Designing a minibinder against a Catenuloplanes MarR family regulator

The target, a DNA-binding MarR family transcriptional regulator from Catenuloplanes (possibly one domain of it): MTSADEISDTLGHLHQVLRRAATRRDGERLPDAQVEVLRLVERQPGIRVRDAAEALRTAPNTVSTLVGDLANAGLIARERSPENRREVRLTLTDEARRRIDAYQLRRRALVADALDRLGDDARDRIAAAVPDLRRLVQLLTDGPRHGRAADSRGERAANPQEERVASPREERAASPQRETAMPPRGTGTAP

The starting 64-residue minibinder: PPSYLSDEDFERLFRALEEAAREGNSKDSLAKILSLLAFIFHAVQARREGRPLSSEDLRLYLGI

Predicted structure:
């Protein structure tokens, strides 16, 4: 019974526990719109406000307001273009980078404390399993599927069935996506 | 708009995981690895099931 179901459930539960315990509460939460701007700037350092507005599909004056709020909070720096075109480019400040990192550090500290309480033997067994867990996650994310992931059915059998366990099939039609979860490439997306 | 972690986001996460694994078996490395694995696994599951990550999950990825 310590099958893929237990591994999946355990990792999912770990994530949920870490999320609840590491998340700062009210005083440090940013509005969703500000978080979206921060993510965009983090992915595209130096992006211009108008390009950010286009990427976010948001009116430029709205983006300018969000950027102003983030700059006042010390999270975004506005820098002028080297060509001096009056265009402002956006980068994350060191403070924003520290806040992004702080969540990860809190998660790590929680895990490290729990590992200490588990004791050396259990920690060593977990450490020994890490290479296989890394390979498992890699296989689940590989787009090439068949080159490394064997066959796509194996991936399916390994994860999406937290409720419905489908045995790995060596062939053919067993794809059990009954509720036809496959259609949702367009659904269930936007808030 | 809804958000999925991009392929580039996953690449960054996997690079961080590889770097942590190269640091060996220190307690800090193991904690970092497990924390990253838990998040990556959650995100991969959501992507494979065609579900976007929630705004709260995205905030957790950013740490804000």
């Amino acid at each position: 019974m310590t099958s893929a179901d237990e591994i999946s459930d355990t990792l999912g539960h770990l994530h949920q526990v870490l999320r609840r315990a590491a998340t700062r509460r009210d005083g440090e939460r940013l509005p969703d719109a500000q978080v979206e701007v921060l993510r965009l700037v983090e992915r595209q350092p130096g992006i211009r406000v108008r390009d950010a507005a286009e990427a976010l599909r948001t009116a430029p004056n709205t983006v300018s307001t969000l950027v102003g709020d983030l700059a006042n909070a010390g999270l975004i720096a506005r820098e002028r273009s080297p060509e001096n075109r009056r265009e402002v480019r956006l980068t994350l400040t060191d403070e924003a980078r520290r806040r992004i990192d702080a969540y990860q550090l809190r998660r790590r500290a929680l895990v490290a404390d729990a590992l200490d309480r588990l004791g050396d033997d259990a920690r060593d067994r977990i450490a020994a399993a890490v290479p296989d867990l890394r390979r498992l996650v890699q296989l689940l994310t590989d787009g090439p599927r068949h080159g490394r992931a064997a066959d796509s059915r194996g991936e399916r059998a390994a994860n999406p069935q937290e409720e419905r366990v489908a045995s790995p099939r060596e062939e053919r039609a067993a794809s059990p996506q009954r509720e036809t979860a496959m259609p949702p490439r367009g659904t269930g997306t936007a808030p | 708009p809804p958000s999925y972690l991009s392929d580039e986001d996953f690449e960054r996460l996997f690079r961080a995981l590889e770097e942590a694994a190269r640091e060996g078996n220190s307690k800090d490395s193991l904690a970092k690895i497990l924390s990253l694995l838990a998040f990556i696994f959650h995100a991969v599951q959501a992507r494979r099931e065609g579900r976007p990550l929630s705004s709260e999950d995205l905030r957790l990825y950013l740490g804000i």

The site was mostly helical. The binder's second helix lay along hydrophobic target residues, including L11, L115, V130 and V137, and passed target R107 and R108. Its first helix reached target R134 and R39, and its third sat among target R19, V35 and Y103.

All structures and binding effects described here were computed, not measured. Each trial placed substitutions in the reference, the best binder up to that point.

Trial 1. E18→R left predicted affinity about the same. Binder E18 had only grazed target R134, and the arginine found no lasting partner, so there was little to lose. The reference stayed.

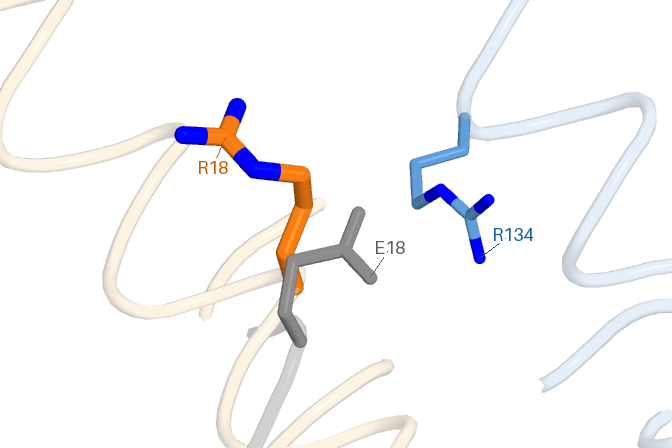
E18→R near target R134, with the old side chain gray, the new one orange and target residues blue. Dashes in these pictures mark polar contacts in a single prediction; only those that persist from model to model count as bonds in the text.

Trial 2. L37→F scored level with the reference and was not kept. The ring retained target L133 and V137 and traded R134 for L11 and L136 as the pose shifted. This hydrophobic patch seemed to accept either side chain.

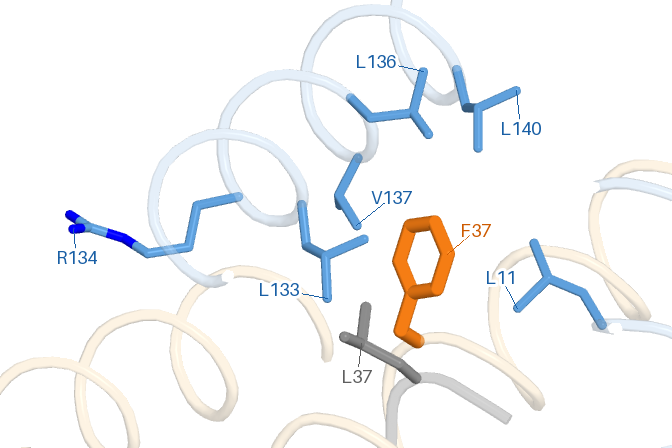
L37→F with target L11, L133, R134, L136 and V137.

Trial 3. S55→L/L62→I made no real difference to predicted affinity. In a shifted pose, binder L55 added target E36 to D32, and I62 added target L38 to R39, while binder V44 lost target T141. Neither substitution was retained.

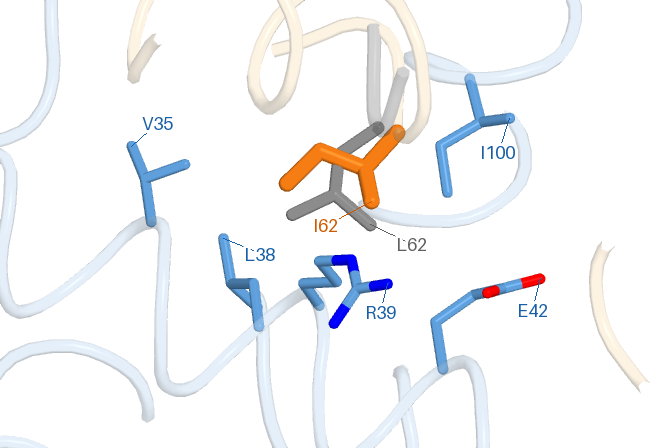
L62→I with target V35, L38, R39, E42 and I100.

Trial 4. L30→Q/L37→M/F39→Y/D57→H scored far below the reference, and the complex could not be modelled with confidence. Binder L30 had rested on target L115, R123 and A127, and D57 had formed a salt bridge with target R19. Making the first polar or removing the second's charge could be costly, but no single cause was isolated.

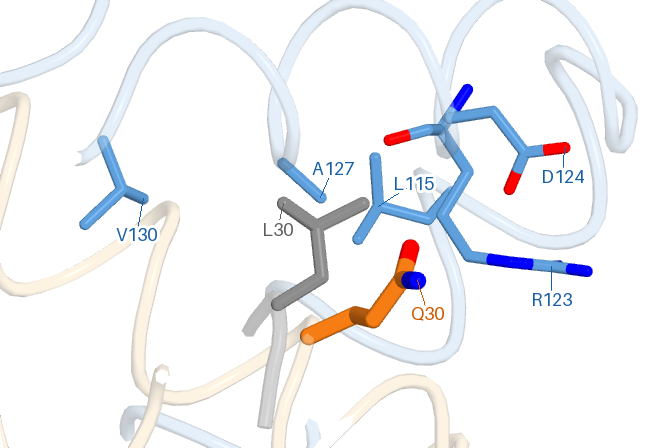
L30→Q with target L115, R123, A127 and V130.

Trial 5. With F41→L, predicted affinity was lower. The leucine still touched target S8 and L11 but no longer reached L140. The larger ring was probably needed to span the gap between these target helices, and F41 stayed.

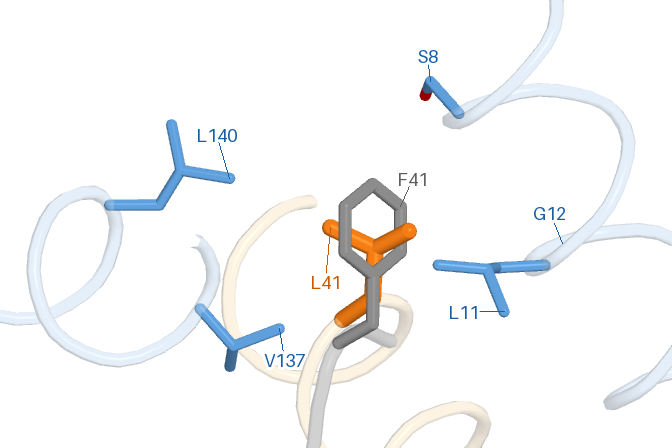
F41→L with target S8, L11, V137 and L140.

Trial 6. F39→G scored about even with the reference, which stood. The ring had lain against target H15, which glycine hardly touched, and binder Q45 gained a hydrogen bond to target S8. This phenylalanine apparently mattered less than F41.

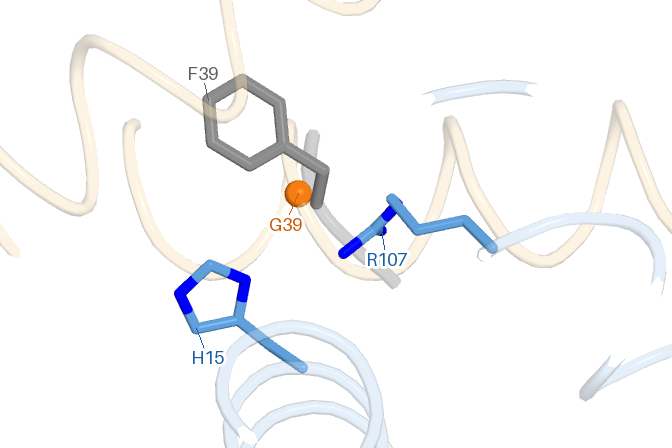
F39→G with target H15 and R107.

Trial 7. S35→I scored above the reference and replaced it. Serine had touched only target R107, whereas isoleucine also reached L18, R108 and V111, and binder D28 gained a salt bridge to target R108. Arginine has a long nonpolar stem, so the branched side chain probably filled space that serine had left open.

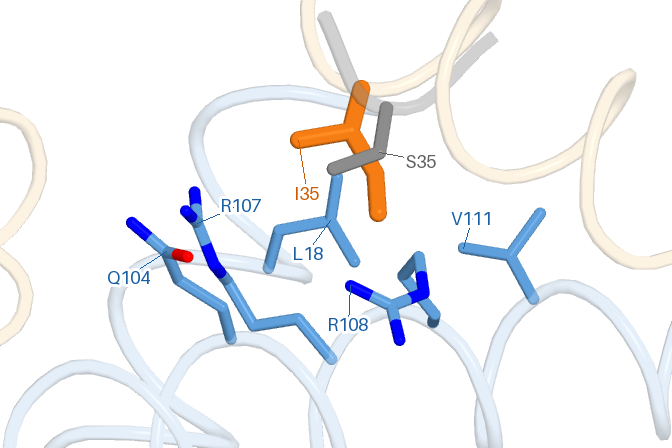
S35→I with target L18, R107, R108 and V111.

Trial 8. After R47→K, predicted affinity was essentially unchanged. Binder R47 had sat near the like charge of target R145, and lysine made no stable contact in a shifted pose. Removing that possible repulsion brought no clear benefit, and R47 remained.

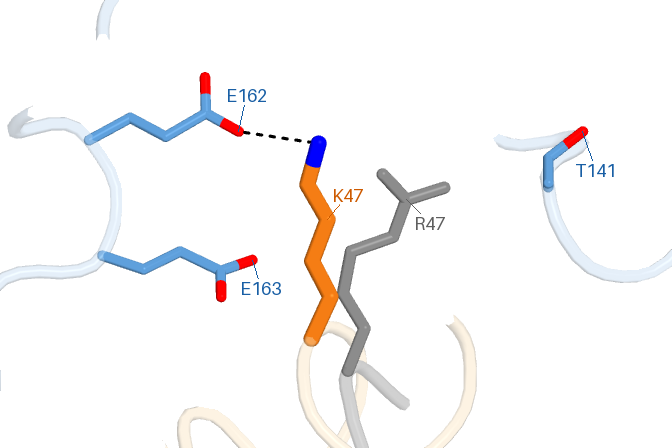
R47→K with target T141, E162 and E163.

Trial 9. H42→D/R59→M gave higher predicted affinity and became the reference. Binder D42 lay against target H15, as the histidine had. M59 gave up a salt bridge to target D32 and a hydrogen bond to the target L30 backbone, but kept V35, hydrogen-bonded to Y103 through backbone and removed a positive charge beside target R29. Less repulsion may have helped, although the substitutions were not separated here.

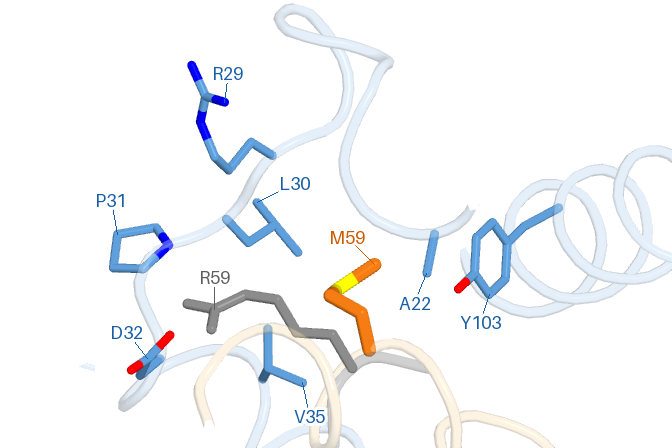
R59→M with target R29, L30, D32, V35 and Y103.

Trial 10. R48→K/L62→K scored far below the reference. Binder K48 lost the arginine's hydrogen bond to the target L140 backbone. L62 had nestled against target L38, R39 and I100, while K62 held no lasting contact. A positive charge likely suited that largely nonpolar spot poorly, but either substitution could have contributed.

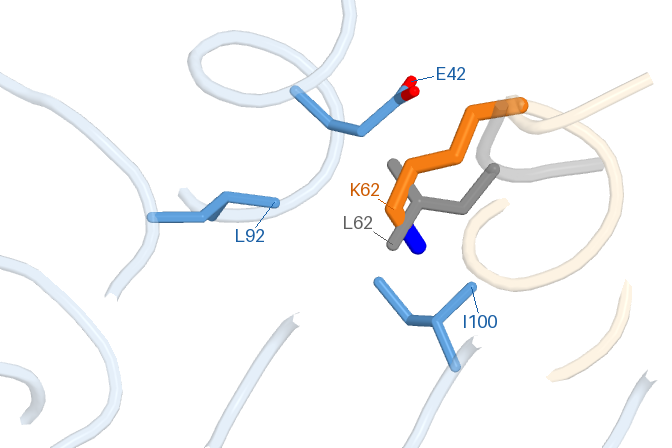
L62→K with target E42, L92 and I100, the old binder laid onto the new pose.

Trial 11. For F39→L/I40→Y/L58→W/I64→A, predicted affinity was lower. Binder Y40 added a hydrogen bond to target T141, but L39 lost target L18 and R107, and W58 exchanged target D32 and E36 for V35. Binder position 64 was peripheral in both forms. Packing also thinned around target L140 and T141, so the loss may have been spread across several places.

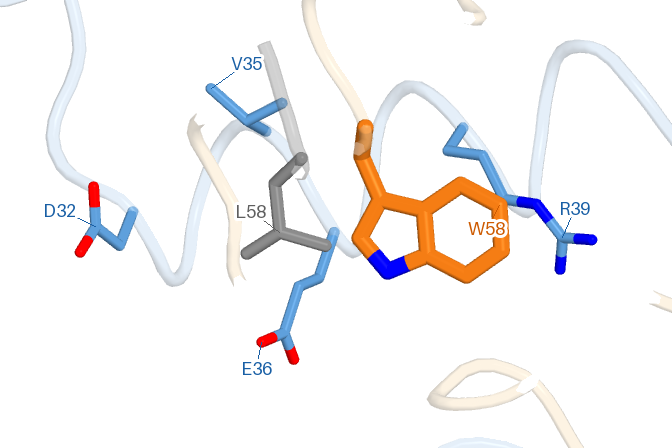
L58→W with target D32, V35, E36 and R39.

Trial 12. I35→D raised predicted affinity and was carried forward. Aspartate gave up packing on target L18, R108 and V111 but formed a salt bridge with R107, while binder L60 gained target Y103 and Q104. Filling space had improved on serine, and pairing with the positive charge appeared to be worth more still.

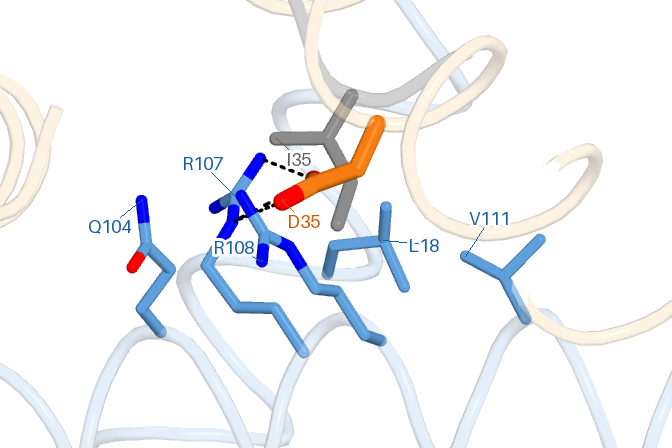
I35→D with target L18, R107, R108 and V111.

Trial 13. G63→A scored on a par with the reference. Glycine's backbone hydrogen bond to target Q104 gave way to packing on I100 and Q104, apparently an even trade. G63 stayed.

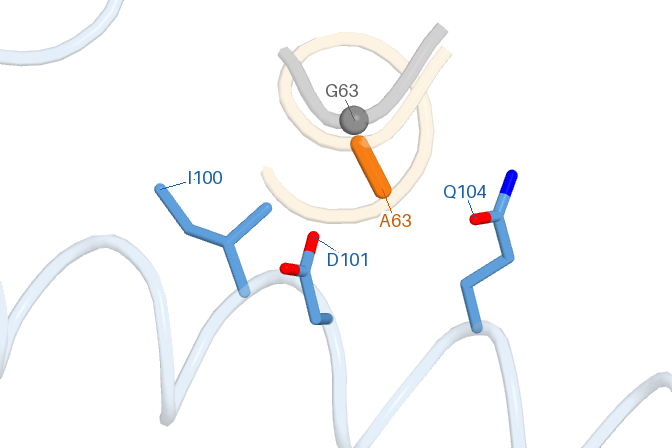
G63→A with target I100, D101 and Q104.

Trial 14. Predicted affinity held steady with L60→F. The ring covered the same target residues as leucine, Y103, Q104 and R107, and a backbone hydrogen bond to Q104 appeared. The extra bulk seemed tolerated without being useful, and L60 was retained.

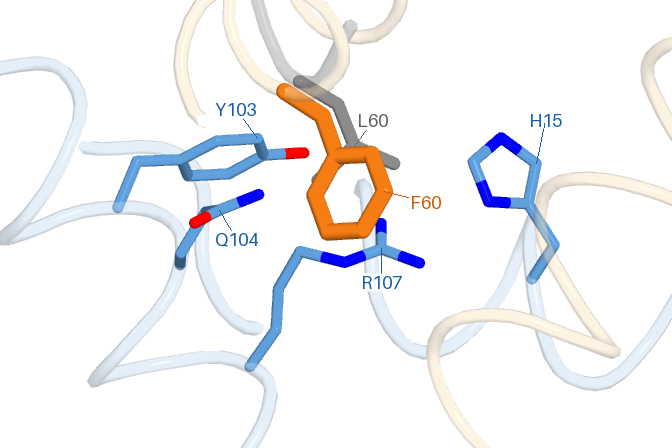
L60→F with target H15, Y103, Q104 and R107.

Trial 15. E18→D/A21→I/E56→D/L62→I scored above the reference and took its place. Binder D18 formed a salt bridge with target R134, which glutamate had only brushed, and I21 extended its packing to target V130. D56 kept the salt bridge to target R29 and added a hydrogen bond to T23, while I62 matched leucine's contacts. The new contacts plausibly added up, but no one substitution could be credited.

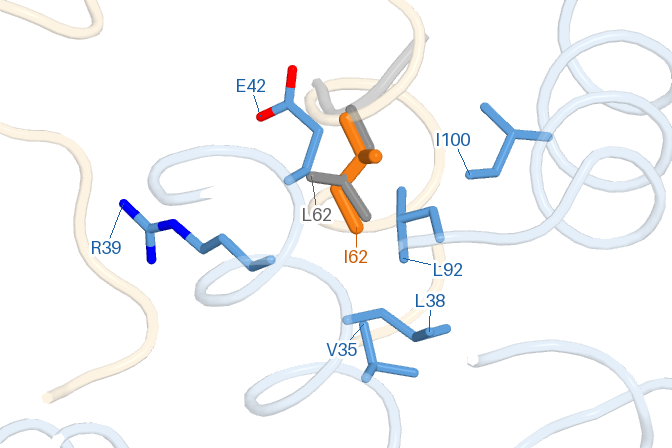
L62→I with target L38, R39, E42 and I100.

Trial 16. F14→I/L30→Q/K32→N/R47→A scored far below the reference, with no reliable model of the complex. Binder F14 had covered target R134, V137, Q138 and T141, K32 had lain against target R108, and R47 had hydrogen-bonded to the target T141 backbone. L30→Q was shared with trial 4, which made it a suspect, though it was never tried alone.

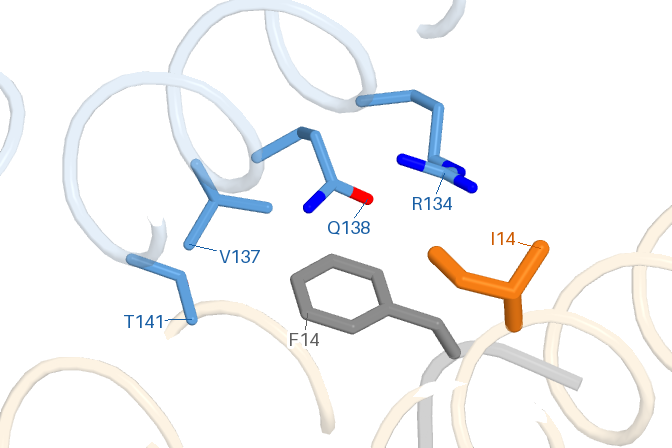
F14→I with target R134, V137, Q138 and T141, the variant laid onto the earlier pose.

Trial 17. P1→S/D42→H/D56→E/I64→A left predicted affinity near that of the reference, which stayed. The binder's two end residues had little or no target contact. Binder H42 lost the hydrogen bond to target Q16, and E56 lost the one to target T23 while keeping its salt bridge with R29. Those hydrogen bonds appeared dispensable here.

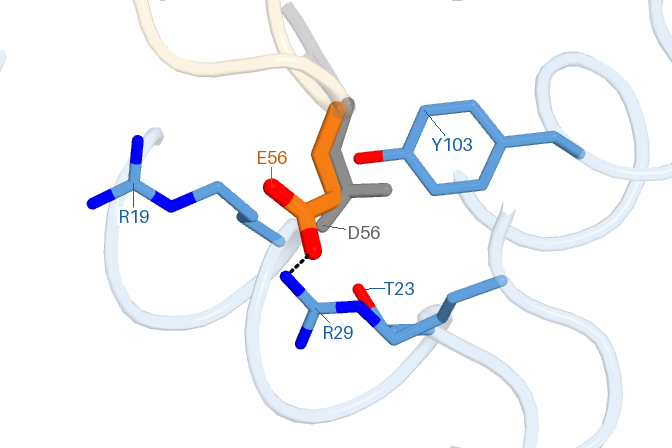
D56→E with target R19, T23 and R29.

Trial 18. D35→Q/D56→E scored below the reference. Binder Q35 touched target L18 and hydrogen-bonded to Q104 but lost the salt bridge with R107, and binder F41 lost target L136 and V137. E56 still paired with target R29. Since D56→E had been tolerated among the substitutions of trial 17, the missing charge at position 35 was the likelier cause.

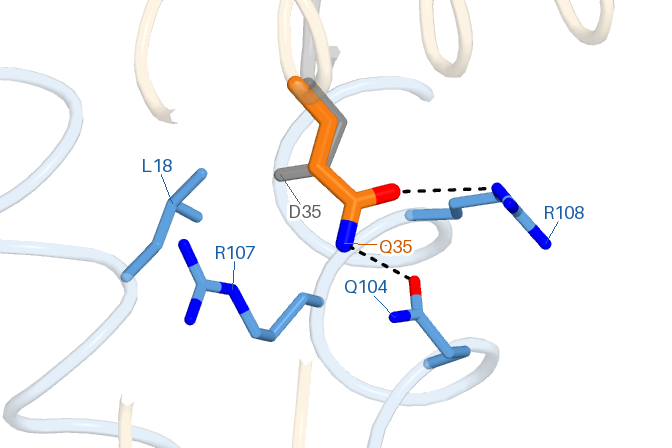
D35→Q with target L18, Q104, R107 and R108.

The best design was the reference from trial 15, carrying E18→D/A21→I/S35→D/H42→D/E56→D/R59→M/L62→I. It scored far above the start, and its interface was predicted with confidence.

Its sequence: PPSYLSDEDFERLFRALDEAIREGNSKDSLAKILDLLAFIFDAVQARREGRPLSSDDLMLYIGI

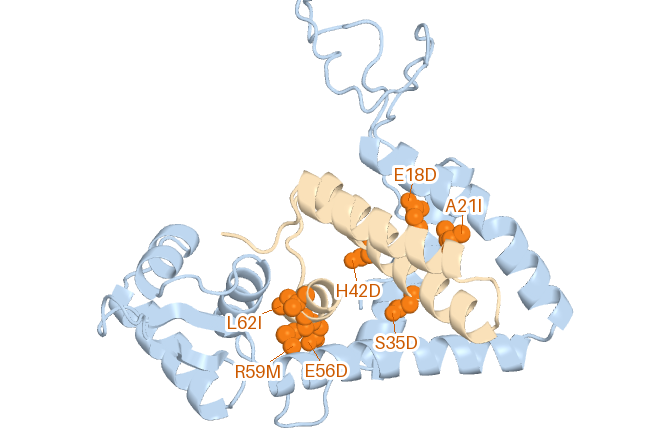
The final complex, with the target pale blue, the binder pale orange and side chains that differ from the start as orange spheres.

Against this target, the predictions favored a hydrophobic second helix with acidic residues facing the surrounding arginines. The clearest preferences in the binder were a large ring at 41, spanning target L11 and L140, and aspartate at 35, paired with target R107. The best design also placed acids at 18, 56 and 57 against target R134, R29 and R19. Its nonpolar side chains at 14, 21, 30, 34, 59 and 62 supplied much of the packing, though none was tested alone. Binder positions 37, 39, 60 and 63 tolerated the single substitutions tried.

The predictions argued against shrinking binder F41 or neutralizing D35. Less certainly, because the evidence came from combined substitutions, they disfavored a polar residue at 30, a positive charge at 59 or 62, and the loss of R48.